Scientist: The target is a secreted protein, or possibly one domain of it: MPAPLLFLDVDGVLNPVCPDPEAGFETHTLLGYRVLLSPRHGDWLRELAEHYQLCWATTWEDQANVHISPLLGLPELPVVHFAGYVPQPDDPRVPLMDLFRAFKWAPLLRFADGRPFAWVDDLIPGRLVRNSRLRRDRLLLPVDPGEGLQRHHVDRLLKRPPAARRRPRTD

The starting design is a 64-residue minibinder: PEKTLEETLGEQATFKAGFMKELYDELAAAEPGSDEAKKLEKLIQVSGIKFYRMFIQTTLLYNQ

This is the structural model for those sequences.
Amino acid sequence: MPAPLLFLDVDGVLNPVCPDPEAGFETHTLLGYRVLLSPRHGDWLRELAEHYQLCWATTWEDQANVHISPLLGLPELPVVHFAGYVPQPDDPRVPLMDLFRAFKWAPLLRFADGRPFAWVDDLIPGRLVRNSRLRRDRLLLPVDPGEGLQRHHVDRLLKRPPAARRRPRTD
Amino acid sequence: PEKTLEETLGEQATFKAGFMKELYDELAAAEPGSDEAKKLEKLIQVSGIKFYRMFIQTTLLYNQ
């Protein structure tokens, strides 16, 4: 069986807004913006790569492999593409945040194509997180964008990686 | 007919403006210094970064 996929966001996950000053974050200037990255995340992602196929699921798209992968000591990763996305608000009672949280979901499902996966992101619809608890083949893991990815998220990903359902024995 | 780059970026910018207005309105209604206000401030910051990334990637897509 192939390894499960791990869909990774960058901004709010590996590049948090208000990280712990003692967590080893270093400032980089990339594409005209300051980006905070920690070598600790590189270490954790390499650990996760022993059990997952890591994939970028970020609005950085291919630029994540140009700028983020090398700074964290990662190889080039497969990239999920979202380019050209234009939200279409058609009900003013639906908050625009809900539309923006949901835009990655269909592309992620298409990319996974039935493979088990985990998704680490600061913008995951709460309904999808709750529904994923009923599935062995999905692990949706929301992250606080202030802190970013923490060791307890990594530990949860390692404890029970998503798996395909086993077929019942018929012999 | 397919949208131009300028039309696509314009629609994305219009969405961003409405999105940010919703967040700033919620922040203005929240108690200063509260957990809700702090959460909204973080969300405003990270969302601005994500929209900037989206604009760059859209431009790259059209210039392929």

What does the site look like?

Colleague: The binder's first helix lies against a hydrophobic patch formed by the target's Pro87, Leu96, Met97, Leu99 and Phe100. Its second helix crosses an acidic cluster, the target's Asp9, Asp11, Asp121 and Asp122, and reaches a loop carrying Thr59, Trp60 and Glu61. All the structures and outcomes here are computed predictions, and none is measured.

Scientist: What happens with R53T, in the second helix?

Colleague: Arg53 starts with a salt bridge to the target's Asp11 and rests against Thr59 and Trp60. With threonine, predicted binding is greatly improved, and this design becomes the template, the best so far and the base for further replacements. Thr53 hydrogen-bonds to Thr59 and touches Tyr33 and Trp60, while the binder's Met54 and Ile56 gain contacts. A short side chain probably lets the helix settle closer, outweighing the lost salt bridge.

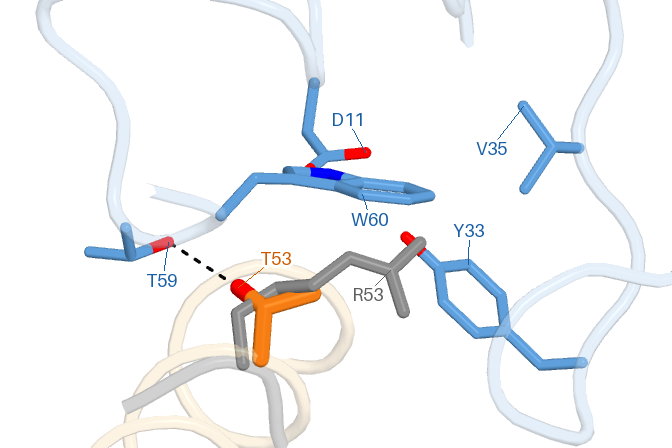
R53T is shown near Asp11, Tyr33, Thr59 and Trp60, with the old side chain gray, the new one orange and target residues blue. In every panel, a dashed line is a polar contact in that particular model; the text counts only contacts that most of the models share.

Scientist: What about E11W together with Q57V?

Colleague: Glu11, in the first helix, touches the target's Val86, and Gln57, in the second, meets Trp60 and Glu61. Predicted binding is reduced, so the template stays. Both new residues keep those partners, Trp11 adding Gln88 and Val57 adding Gln63, but the binder's Gln12 loses its hydrogen bond to the target's Tyr85 backbone and Thr53 fits less closely against Thr59. Those losses may matter, though neither replacement can be blamed alone.

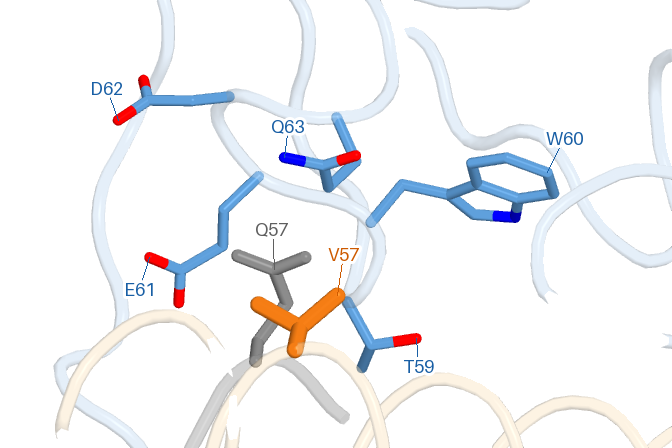
Q57V is shown with the target's Trp60, Glu61 and Gln63.

Scientist: And Y52K, in the second helix?

Colleague: Tyr52 leans on the target's Tyr33 and hydrogen-bonds to the Leu31 backbone. This step leaves predicted binding essentially unchanged and is not kept. Lysine still reaches Tyr33 but lacks the hydrogen bond, which suggests that bond contributes little.

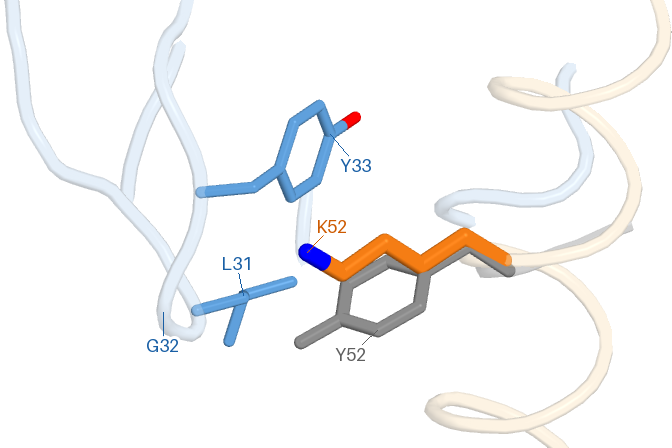
Y52K is shown beside the target's Leu31, Gly32 and Tyr33.

Scientist: What does G18A do in the first helix?

Colleague: Gly18 only grazes the target's Leu96. Predicted binding is about the same, and glycine stays. Alanine makes equally faint contact. It generally suits a helix better, but any benefit may be offset by interactions lost at the binder's Glu22 and Met54.

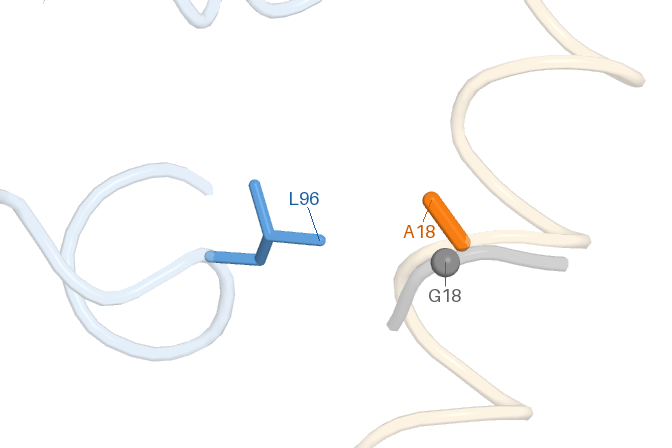
G18A is shown opposite the target's Leu96.

Scientist: One turn along, how does E22M fare?

Colleague: Glu22 lies against the target's Leu96 and hydrogen-bonds to its backbone. Methionine reduces predicted binding, so it is set aside. It touches Leu96 and Met97, but the hydrogen bond is gone, and the binder's Leu23 and Met54 lose contact with the target's Met97 and Phe100, respectively. A polar anchor seems more useful at this edge of the patch than extra hydrophobic surface.

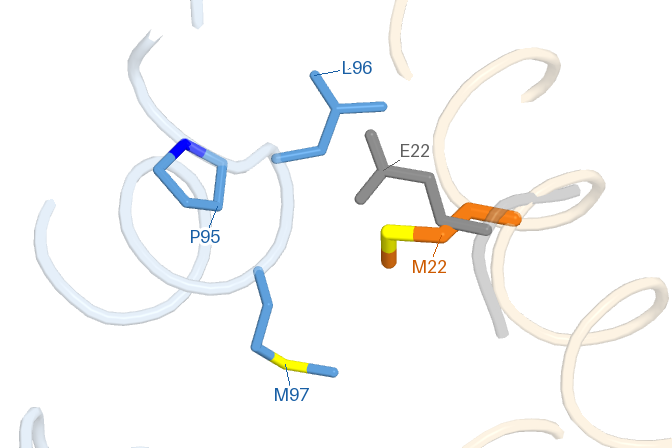
E22M is shown with the target's Pro95, Leu96 and Met97.

Scientist: Suppose F15L and F51V go in together.

Colleague: Phe15, in the first helix, nestles among the target's Pro87, Leu96, Leu99 and Phe100, while Phe51 meets Phe100 from the second. Predicted binding is sharply reduced, and both phenylalanines stay. Leu15 reaches only Pro87, and Val51 hardly meets Phe100. The smaller side chains probably leave the patch poorly covered, though their shares of the loss cannot be separated.

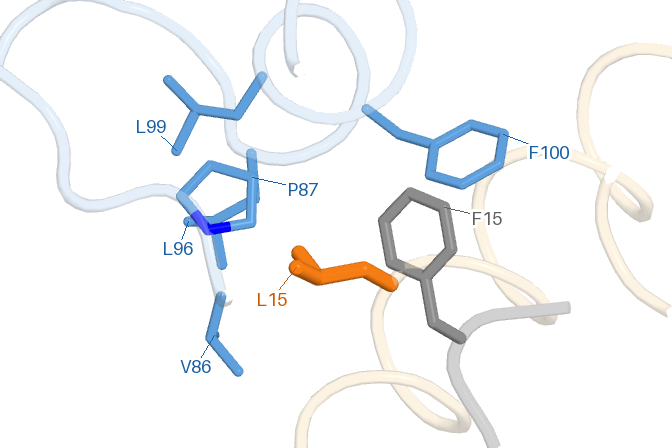
F15L is shown among the target's Pro87, Leu96, Leu99 and Phe100.

Scientist: And F15D alone?

Colleague: It replaces the same ring on that hydrophobic patch. Here too predicted binding is greatly reduced, and the template holds. Aspartate merely brushes the target's Val86, Pro87 and Leu96, and the binder's Glu11 and Glu22 lose contacts as well. A short, charged group is costly to bury, and the wider losses suggest that Phe15 helps seat the first helix.

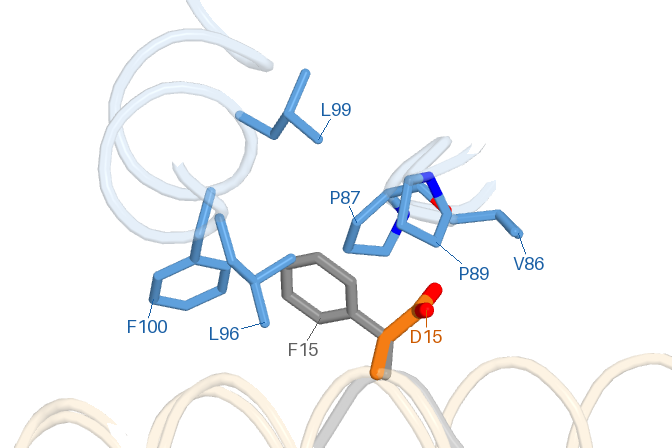
F15D is shown with the target's Val86, Pro87, Leu96 and Phe100.

Scientist: What comes of F51R with Y52R?

Colleague: The old rings contact the target's Phe100 and Tyr33, respectively, with Tyr52 also bonding to Leu31. Predicted binding is reduced by a wide margin, and the pair is dropped. The binder cannot be placed reliably, so there are no new contacts to interpret. Since position 52 tolerates lysine, a charge beside Phe100 is the likelier cause, but that is an inference.

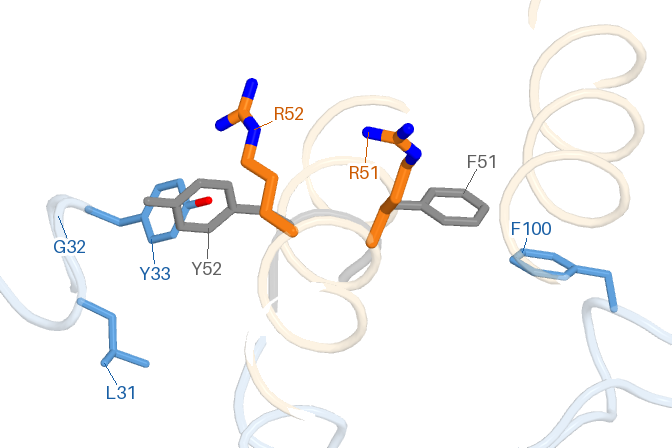
F51R and Y52R are shown with the target's Leu31, Tyr33 and Phe100.

Scientist: How about G18Y with V46Y?

Colleague: Gly18 skims the target's Leu96, and Val46, in the second helix, sits against Asp11 and Pro145. The pair strongly reduces predicted binding and is not carried forward. Tyr18 finds no stable partner, whereas Tyr46 adds contacts, including hydrogen bonds to the backbone of the target's Val17, Pro145 and Gly146. The binder's Glu22 loses its bond to Leu96. Added bulk may disturb the fit, but the contacts do not readily explain so large a drop.

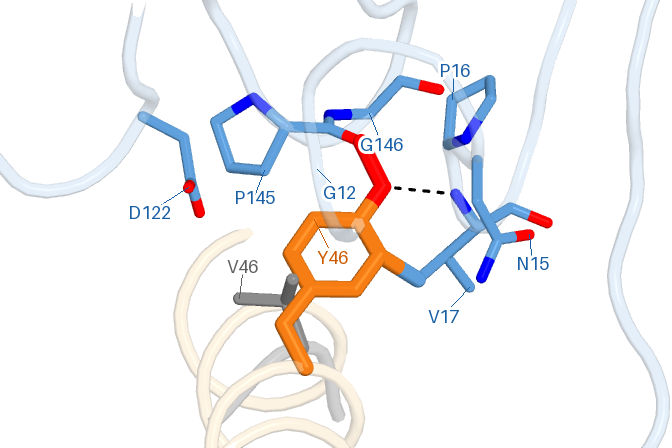
V46Y is shown near the target's Val17, Pro145 and Gly146.

Scientist: What does Q57S give?

Colleague: In the template, Gln57 rests on the target's Trp60 and Glu61. Predicted binding is improved, and serine joins the template. Ser57 keeps the Glu61 contact and hydrogen-bonds to the backbone of Thr59 and Trp60. A hydroxyl held close to the helix appears well placed for this loop's main chain.

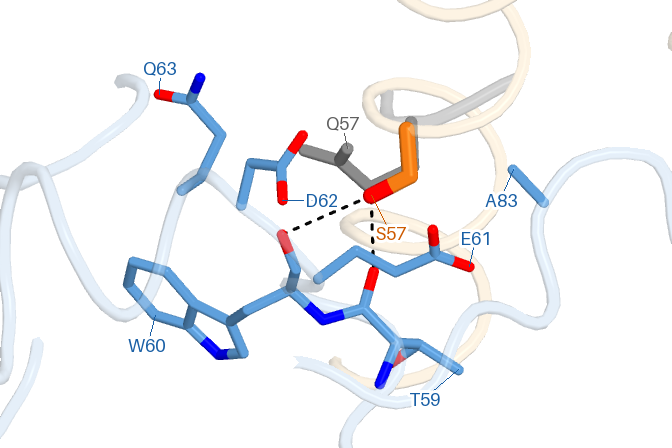
Q57S is shown beside the target's Thr59, Trp60 and Glu61.

Scientist: And L61F, near the end of that helix?

Colleague: Leu61 touches the target's Ala83. With phenylalanine, predicted binding is effectively unchanged, so leucine remains. The ring also meets only Ala83, so its extra surface apparently goes unused.

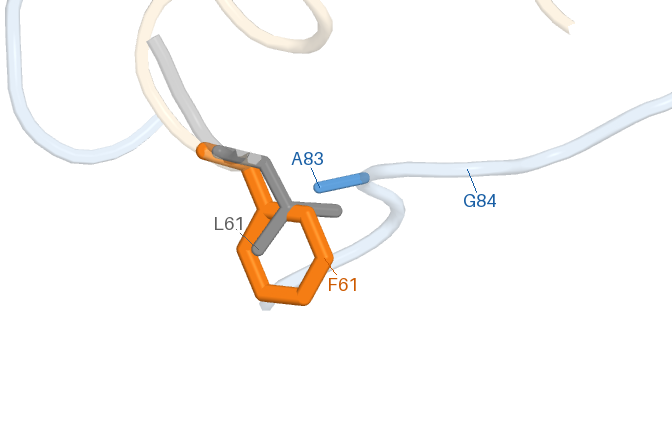
L61F is shown with the target's Ala83 and Gly84.

Scientist: What about Q45L, earlier in the same helix?

Colleague: Gln45 lies against the target's Val17. Predicted binding holds about level, and the replacement is not adopted. Leucine scarcely reaches Val17, probably too little for its hydrophobicity to count.

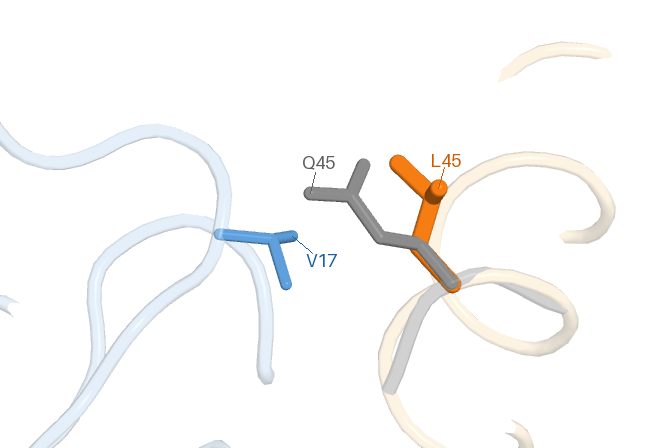
Q45L is shown next to the target's Val17.

Scientist: How does Y52K behave with Ser57 in place?

Colleague: Tyr52 still touches the target's Tyr33 and bonds to the Leu31 backbone. Once more predicted binding is about unchanged, and tyrosine stays. This time lysine has no lasting contact with the target, which suggests the position is peripheral.

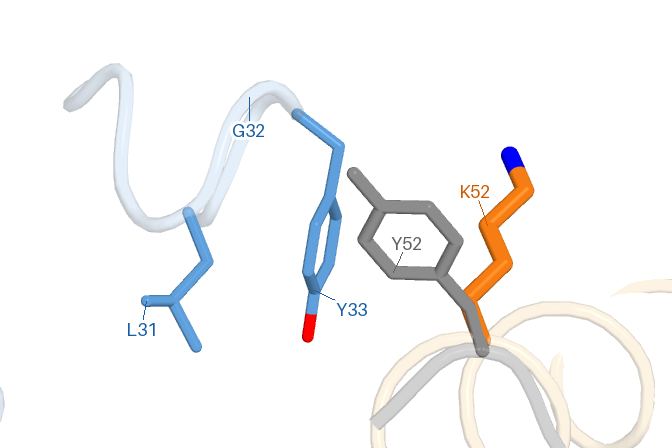
Y52K is shown with the target's Leu31, Gly32 and Tyr33.

Scientist: What happens with F19V and I49Q together?

Colleague: Phe19, in the first helix, contacts the target's Leu96, Met97 and Phe100, and Ile49, in the second, contacts Asp11 and Tyr33. This step improves predicted binding, and both replacements enter the template. Val19 keeps Leu96 and Phe100, and Gln49 keeps both its neighbors. The binder's Phe15 now reaches Val86, its Glu11 bonds to Gln88, and its Gln12 switches its hydrogen bond from Tyr85 to Gly84. Valine may let the first helix reseat, and glutamine may suit the charged Asp11 better, but neither effect is isolated.

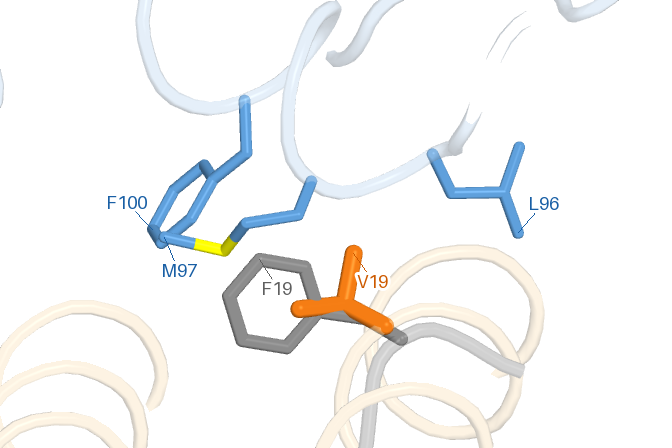
F19V is shown against the target's Leu96, Met97 and Phe100.

Scientist: And K3V, in the binder's opening loop?

Colleague: Lys3 touches the target's Tyr85. Predicted binding shows no real change, so lysine is retained. Valine makes no consistent contact, and the binder's Glu11 and Gln12 return to their earlier partners, Val86 and Tyr85. The two arrangements seem roughly equivalent.

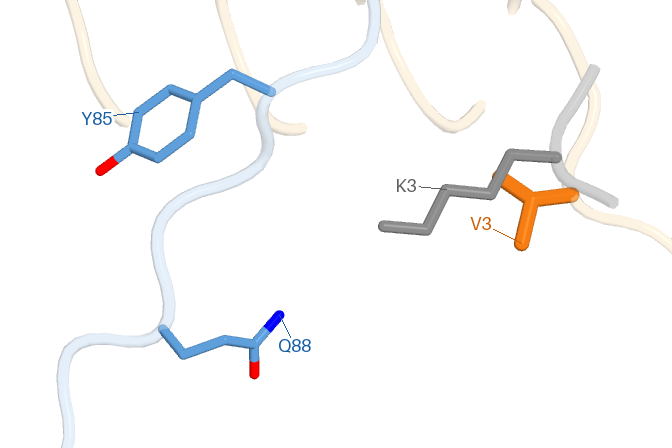
K3V is shown with the target's Tyr85 and Gln88.

Scientist: What about F15E with V46L?

Colleague: Phe15 now touches the target's Val86, Pro87, Leu96, Leu99 and Phe100, and Val46 still meets Asp11 and Pro145. Predicted binding is greatly reduced, and neither replacement is kept. No dependable arrangement of the complex emerges. Charge on the hydrophobic patch is a plausible cause, as with F15D, although Leu46 may contribute.

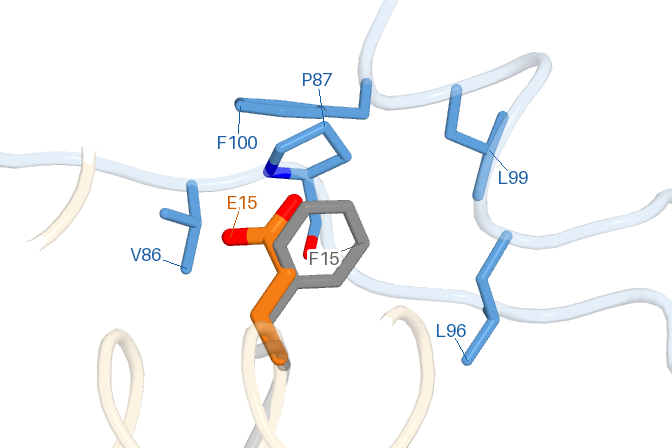
F15E is shown near the target's Pro87, Leu96 and Phe100, with the variant laid onto the earlier design's pose.

Scientist: Which design ranks highest overall?

Colleague: The one carrying F19V, I49Q, R53T and Q57S, whose predicted binding is greatly improved over the start and whose interface is modelled with confidence. Its sequence is: PEKTLEETLGEQATFKAGVMKELYDELAAAEPGSDEAKKLEKLIQVSGQKFYTMFISTTLLYNQ

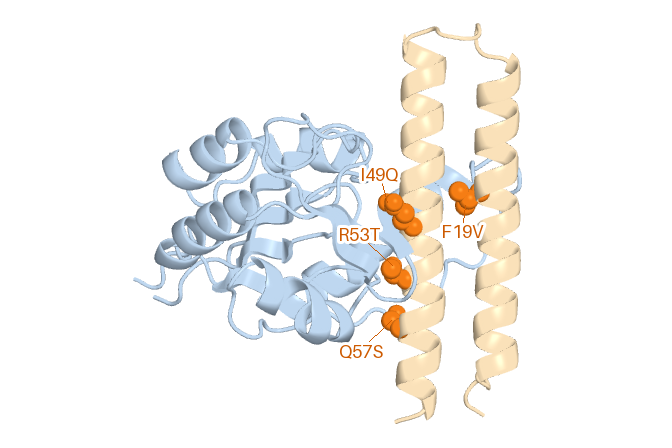
The whole final complex is shown with the target pale blue, the binder pale orange and side chains that differ from the start as orange spheres.

Scientist: So what does this target want from a binder?

Colleague: On the hydrophobic patch, the predictions favor phenylalanine at binder position 15, probably supported by Phe51, with Glu22 bonding to the target's backbone at the edge. Facing the target's Thr59 loop, they favor small hydroxyl side chains, Thr53 above all and then Ser57. Val19 and Gln49 are favored as a pair. The binder's Lys50 forms salt bridges with the target's Asp9, Asp121 and Asp122 and looks central, though no step tests it, while positions 3, 45, 52 and 61 appear more forgiving. The predictions argue against an acidic residue at 15 or methionine at 22 and, less certainly because those replacements come in pairs, against shrinking 15 or 51, placing charge at 51, or adding bulk at 18 and 46.